User: The target is molybdopterin converting factor: MEIQIISFGKISEFIAHQKLEISDISNTDELKAYLETSFPLLSNMKYKLSLNKDIVQENTAISNQDTVGIMPPFSGG
The starting antibody Fv, numbered sequentially along each chain, is: VH: EVQLQQSGAELVKPGASVKLSCTASGFPLIFFTMHWVKQRPEKGLEWIGRIGPKSGETKYDPKFQDKATITADTSSNTAYLQLSSLTSEDTAVYYCAGGPGIVIDYWGQGTTLTVSS VL: DIQMTQSPASLSASVGETVTITCRASGNIYGLLAWYQQKQGKSPQLLVYNAAYLADGVPSRFSGSGSGTQYSLKINSLQPEDFGSYYCQHYQRTPWTFGGGTKLEIK

The predicted pose of the binder on its target:
């Protein structure tokens, strides 16, 4: 499947806005693990995912052409 | 430790088919993306294709679409490359390679295929 | 499909010199580029991922850089163990094409 990545703040310095081709990933927990493995700097920082503009608070299914936001927390974490 | 162990060297006749194997240890294959790469001595590295072993989804370079078939058996932690209608142009070293992310972290030792009459 | 143009095809240099190998992509690859080292008779080994990040255990004399369509691998203070072949590869979208390779020979 293909998803749209949108990155914010310092994350945009090492993960560009782009379409990302992925396989064997069907939910946000799997996507988080994939992103941290693919972009190891991400595993060294706090961040939030959004799925179609909604902050991900629990494991959620991902569909083809979904938009995933990757953002630092606003509380200075 | 993650290791990719490939099957032994093959000597085959033109027109035959061959099936090469790559067994992962130290990490479940179901969490890998597995790639196959061809190398002829003077031609460098060529990406053949990949498989997502969980879904079985494959992607190929168009020039290998009718030559190569990639499969995986997650119960044996093994990926396969089948090459059909072999010619002398198929004589090469074949690598399996992969990892759990987008980056290829691990490479097998290579399997030498010689196609000779 | 995105094609990778790697240069030079071969390079001869002395121990202690600094060398640079380049790859040009035919379209934007957003930093999704790896560099591999292959010593004769061995499998390729990951040196650099995501254009600029060293793989574990790679000496700091190696560095990657670039963005968009232009990328390079720099080797400072060449050591005898650095000779071999070097390949770039993009992974922005399938097919994941390799550059043509650079054979580095030590004088």
């Amino acid at each position: 499947m293909e998803i749209q990545i949108i990155s914010f703040g310092k994350i945009s310095e090492f993960i560009a806005h782009q379409k990302l081709e992925i396989s064997d990933i069907s939910n946000t927990d799997e996507l988080k693990a994939y992103l941290e493995t693919s972009f190891p700097l991400l595993s060294n920082m706090k961040y939030k995912l959004s799925l179609n503009k909604d902050i991900v608070q629990e494991n959620t299914a991902i569909s083809n052409q979904d938009t995933v936001g990757i953002m630092p927390p606003f509380s200075g974490g | 430790e993650v290791q990719l162990q490939q099957s032994g060297a093959e000597l085959v006749k033109p027109g035959a088919s061959v099936k090469l194997s790559c067994t992962a240890s130290g990490f479940p294959l179901i969490f890998f993306t597995m790639h196959w790469v061809k190398q002829r001595p003077e031609k460098g590295l060529e990406w053949i294709g990949r498989i997502g072993p969980k879904s079985g989804e494959t992607k190929y370079d168009p020039k290998f679409q009718d030559k190569a078939t990639i499969t995986a058996d997650t119960s044996s932690n093994t990926a396969y490359l089948q090459l059909s209608s072999l010619t002398s142009e198929d004589t090469a070293v074949y690598y399996c390679a992969g990892g759990p992310g987008i980056v290829i972290d691990y490479w097998g030792q290579g399997t030498t295929l010689t196609v000779s009459s | 499909d995105i094609q990778m143009t790697q240069s030079p095809a071969s390079l001869s240099a002395s121990v202690g010199e600094t060398v640079t190998i380049t790859c040009r992509a035919s379209g934007n690859i957003y930093g999704l580029l790896a560099w591999y080292q292959q010593k004769q008779g061995k499998s390729p080994q990951l040196l650099v991922y995501n254009a600029a990040y060293l793989a574990d255990g790679v000496p700091s004399r190696f560095s990657g850089s670039g963005s968009g369509t232009q990328y390079s691998l720099k080797i400072n203070s060449l050591q005898p163990e650095d000779f071999g072949s070097y390949y770039c590869q993009h992974y922005q979208r399938t097919p994941w094409t390799f550059g043509g390779g650079t054979k580095l020979e030590i004088k």

Model: All structures and binding effects here are computed predictions, not experimental measurements.

User: What does VH K54R do?

Model: It is predicted to be very harmful. In the parent, this CDR-H2 lysine rests against target D24, makes a backbone hydrogen bond to it, and forms a salt bridge with target E30. Arginine keeps the charge, yet the candidate has no reliable binding pose, so contacts cannot explain the drop.

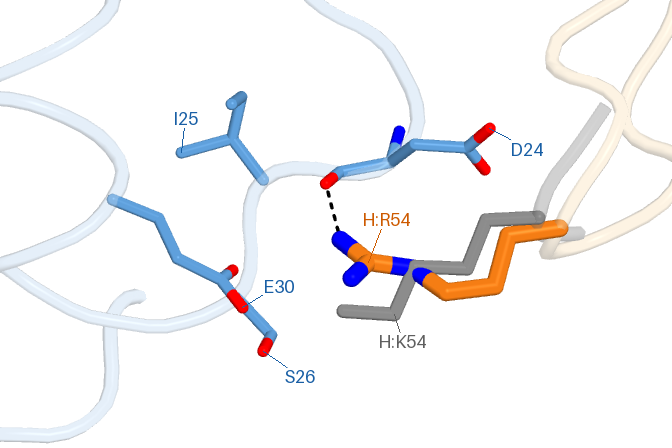
VH K54R is shown near target D24, I25, S26 and E30, with the old side chain gray, the new one orange and target residues blue. In every panel, a dashed line is a polar contact in that particular model; some don't hold up in repeat predictions, and the text doesn't count them.

User: How about VH I30R/P100Y?

Model: This pair is predicted to be harmful. VH position 30 trades a marginal contact with target D24 for equally faint ones with E30 and A33. VH P100 packs against target T37, which the tyrosine only grazes, although VH F31 gains packing on target Y34. The looser fit at T37 may matter, but neither replacement is isolated.

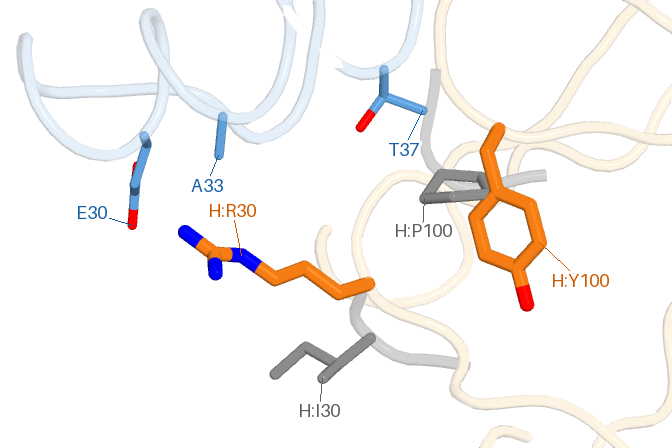
VH I30R/P100Y is shown with target E30, A33 and T37.

User: And VH R50G with VL L32Y?

Model: The prediction is strongly harmful. VH R50 lightly touches target E21 and S23 in the parent, while VL L32 sits against target F39. The candidate cannot be placed confidently. Losing a positive charge near E21 or crowding F39 could be responsible.

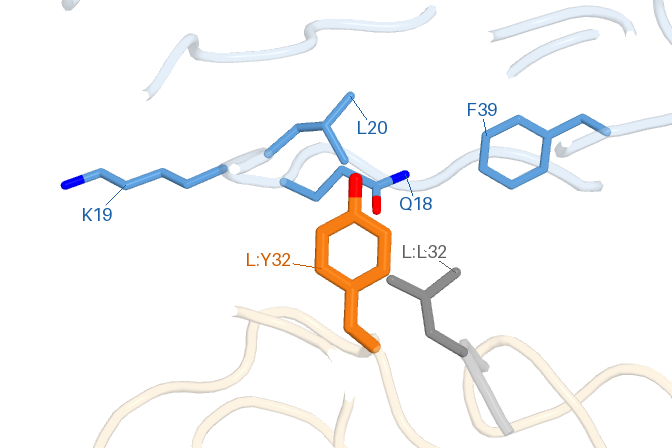
VL L32Y appears beside target Q18, K19, L20 and F39.

User: What happens with VH P100Y and VL T94R?

Model: Together they are predicted to be very harmful, leaving no dependable pose. Besides changing the proline against target T37, this removes a threonine that holds target E21 through backbone and side-chain hydrogen bonds. Arginine complements glutamate in charge, but may be too long for that geometry.

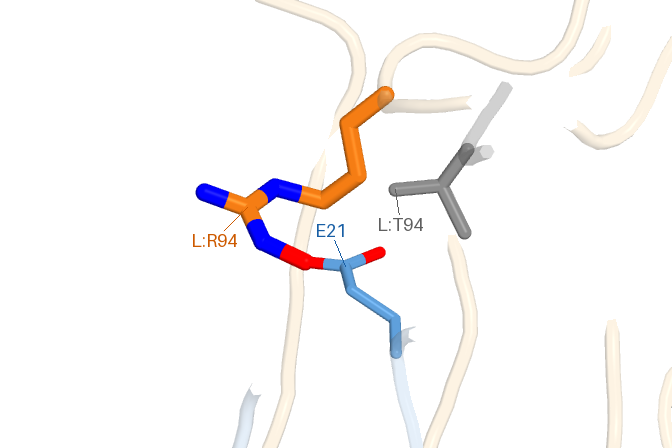
VL T94R is drawn with target E21.

User: What about VH R50L/S55P with VL Y49F/Y53T?

Model: This set is predicted to be highly harmful, with no credible pose. In the parent, VH S55 hydrogen-bonds to target D24, and VL Y49 and Y53 lie against target P40 and L41, respectively. Proline lacks serine's hydroxyl and backbone NH, a plausible cost, though the other replacements may contribute.

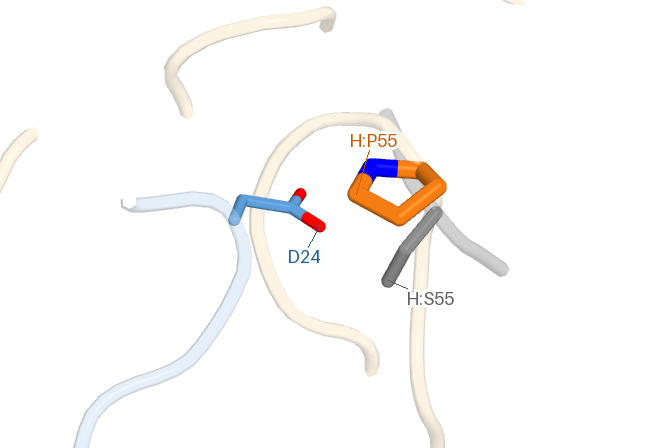
VH S55P is overlaid on the parent's pose beside target D24.

User: What does VL N50T do alone?

Model: It is predicted to be very harmful. The CDR-L2 asparagine hydrogen-bonds to the backbone of target S38 and packs against F39. Threonine is shorter and branched, so it may miss that bond, but its pose is too uncertain to tell.

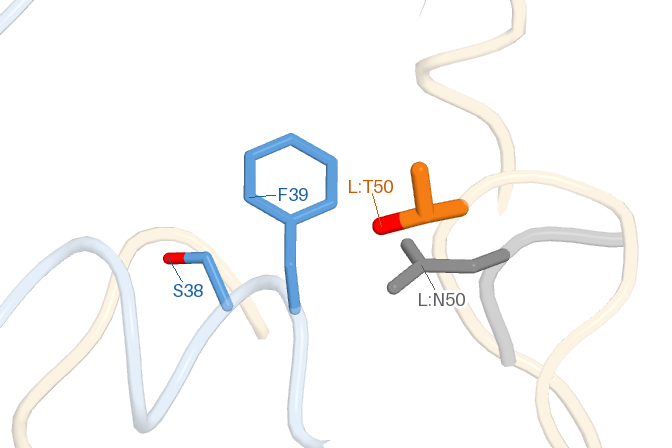
VL N50T is shown with target S38 and F39.

User: And VH P53Y with VL L32K?

Model: A strongly harmful effect is predicted, and no reliable pose emerges. VH P53 only brushes target D24, whereas VL L32 makes hydrophobic contact with target F39. Burying lysine's charge there could be costly, as could fitting a bulky tyrosine into CDR-H2.

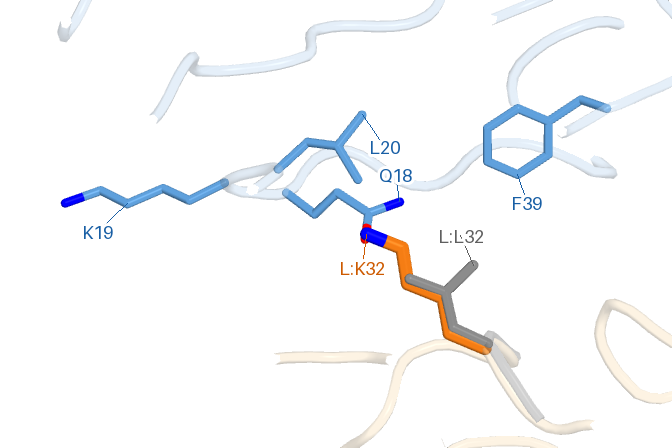
VL L32K is overlaid on the parent's pose near target Q18, K19, L20 and F39.

User: How does VH P53T/K54R/G99E/P100L fare?

Model: It is predicted to be very harmful. Of the replaced residues, VH K54 engages target D24 and E30, and VH P100 meets target T37, while the others make little or no contact. Without a trustworthy new pose, the cause remains unresolved.

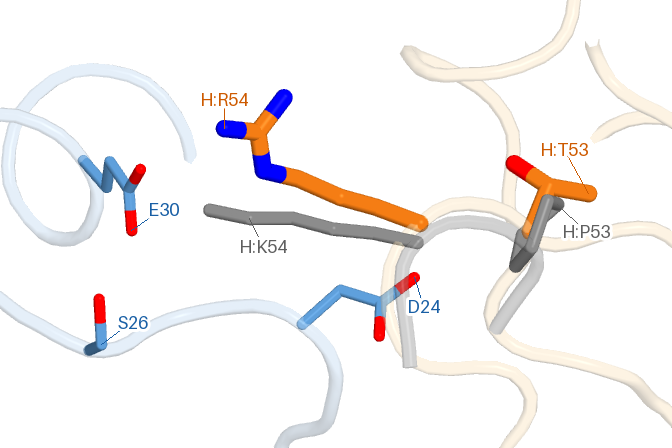
VH P53T/K54R is overlaid on the parent's pose near target D24, S26 and E30.

User: What about VL N50W?

Model: Tryptophan is predicted to be highly harmful, and the pose becomes uncertain. Since both a small and a large replacement fare badly, asparagine's particular reach to the target S38 backbone probably matters.

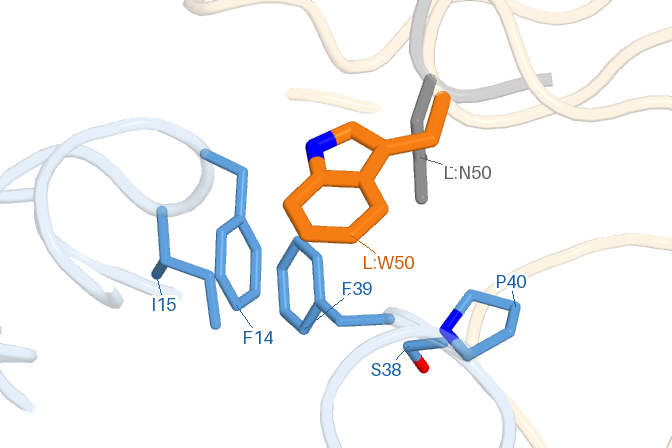
VL N50W appears among target F14, I15, S38, F39 and P40.

User: And VH R50Y/P53S/S55G with VL Y30F?

Model: This candidate is predicted to be very harmful and has no dependable pose. It removes the VH S55 hydroxyl that bonds to target D24 and alters VL Y30, which rests on target A16 and Q18. CDR-H2 may also become more flexible, but these effects cannot be separated.

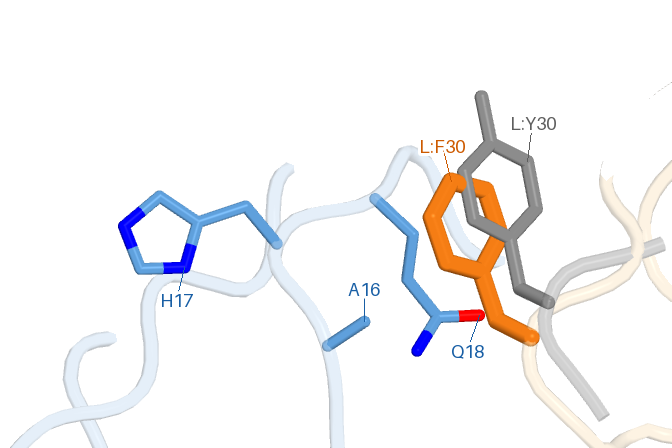
VL Y30F is drawn with target A16, H17 and Q18.

User: What does VH F32M/P53T do?

Model: It is predicted to be helpful and becomes the parent. VH M32 only skims target D24, as the phenylalanine does, but VH T53 turns a faint contact with D24 into a backbone hydrogen bond. Replacing proline frees a backbone NH, which may explain the gain, although the methionine could contribute.

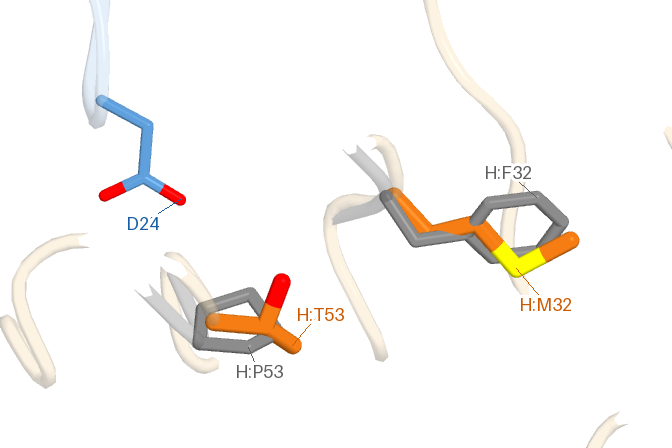
VH F32M/P53T is shown beside target D24.

User: How about VH K54R/G99S/I102L/D105H?

Model: The combination is predicted to be helpful, and all four replacements carry forward. In CDR-H3, VH L102 keeps isoleucine's packing and backbone bond with target S38 while also reaching L20, Y34 and F39, suggesting a better hydrophobic fit. VH R54 loses the salt bridge to target E30 but adds a hydrogen bond to the D24 backbone. VH positions 99 and 105 make no steady contact before or after. Elsewhere, VL Q92 gains a hydrogen bond to target Q18, and VH P100 loses its packing on target T37.

VH K54R alone is predicted to be very harmful in the starting design, so its effect may depend on its neighbours or be outweighed here.

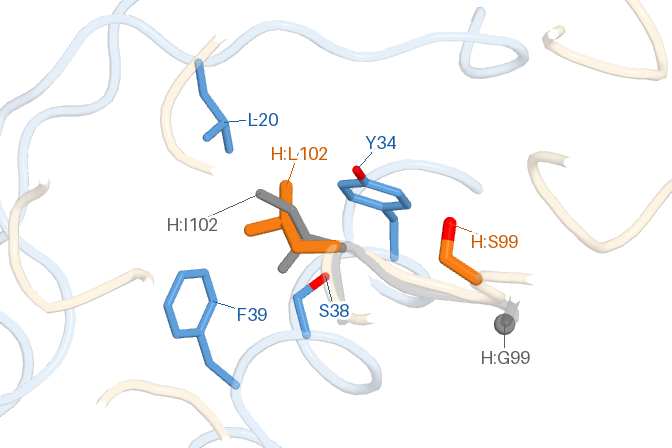
VH G99S/I102L appears with target L20, Y34, S38 and F39.

User: And VH R54E?

Model: This replacement is predicted to be strongly harmful. The parent's arginine packs and hydrogen-bonds with target D24, whereas glutamate yields no reliable pose. Repulsion from the target's acidic D24 and E30 is a likely reason.

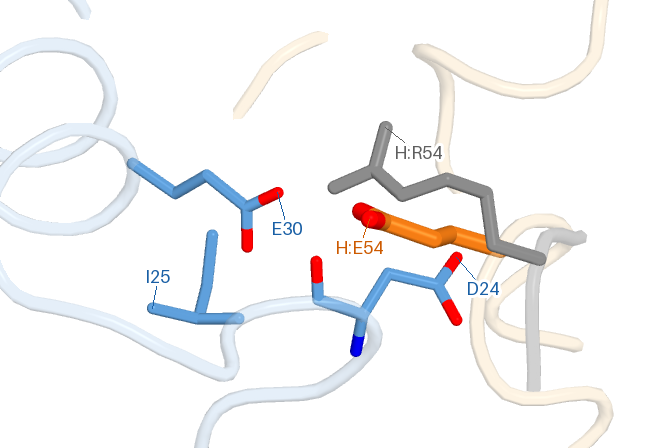
VH R54E is overlaid on the parent's pose near target D24, I25 and E30.

User: What does VH P100L do alone?

Model: Leucine is predicted to be helpful, giving a new parent. The proline now only grazes target Y34 and T37, and leucine likewise just brushes T37. However, neighbouring VH G101 gains a backbone hydrogen bond to T37, while VL N50 loses packing on target F39. Removing proline's constraint may let CDR-H3 settle more favorably.

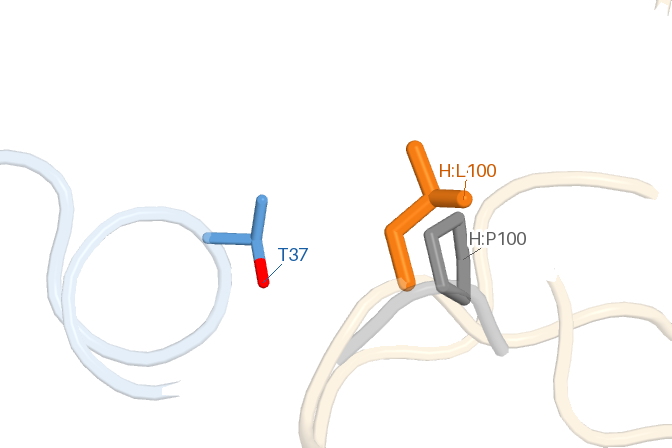
VH P100L is shown beside target T37.

User: And VH L102I?

Model: The reversion is predicted to be harmful, so leucine stays. Isoleucine retains contact with target Y34 and S38, including the backbone bond, but loses L20 and F39. The hydrogen bond from VH T33 to target S23 also disappears. This isolates a preference for leucine, probably because branching farther from the backbone suits the hydrophobic patch.

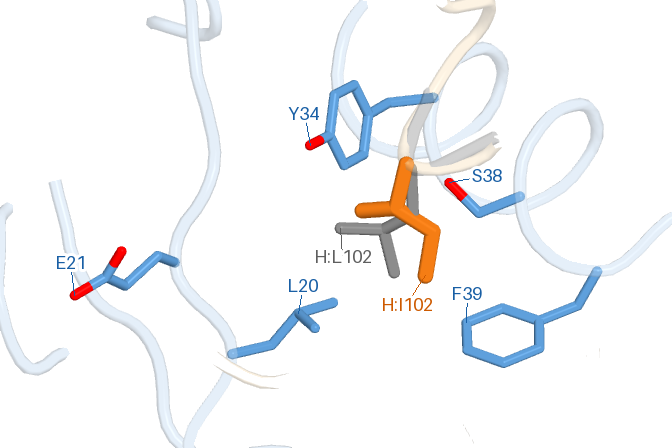
VH L102I is drawn with target L20, E21, Y34, S38 and F39.

User: Which design is best overall?

Model: The one carrying VH F32M/P53T/K54R/G99S/P100L/I102L/D105H, with VL unchanged, is predicted to be far better than the start and has a confidently modelled interface. Its sequence is: VH: EVQLQQSGAELVKPGASVKLSCTASGFPLIFMTMHWVKQRPEKGLEWIGRIGTRSGETKYDPKFQDKATITADTSSNTAYLQLSSLTSEDTAVYYCAGSLGLVIHYWGQGTTLTVSS VL: DIQMTQSPASLSASVGETVTITCRASGNIYGLLAWYQQKQGKSPQLLVYNAAYLADGVPSRFSGSGSGTQYSLKINSLQPEDFGSYYCQHYQRTPWTFGGGTKLEIK

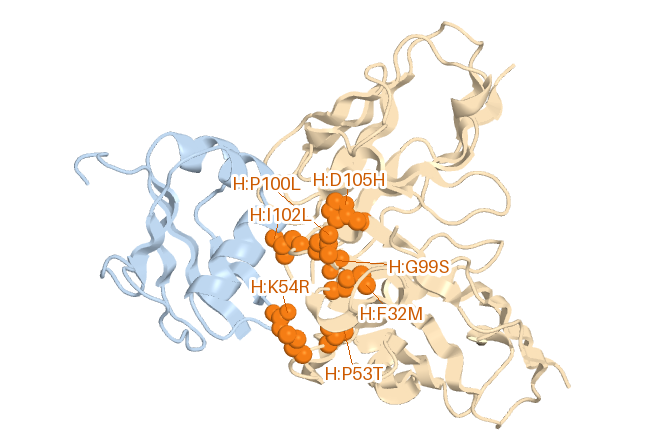
The whole complex shows the target pale blue, the binder pale orange and side chains that differ from the start as orange spheres.

User: What does this target want from a binder?

Model: The predictions favor hydrogen bonds around target D24, supplied by VH T53, R54 and S55, and a leucine at VH 102 spanning target L20, Y34, S38 and F39. They also favor leucine over proline at VH 100, with VH G101 bonding to target T37, and asparagine at VL 50 for the target S38 backbone.

Other modelled contacts are not tested singly. Aromatic or aliphatic side chains at VL 30, 32, 49 and 53 cover target A16, Q18 and F39 through L41. Basic VH R50 and hydroxyl-bearing VL T94 hold target E21, while polar VH T33, VH E57 and VL Q92 add hydrogen bonds.

The predictions disfavor glutamate at VH 54, isoleucine at VH 102, and threonine or tryptophan at VL 50. Combined replacements also suggest caution at VH 50 and 55 and VL 32 and 94. Even a conservative change such as VH K54R needs judging in its surrounding sequence.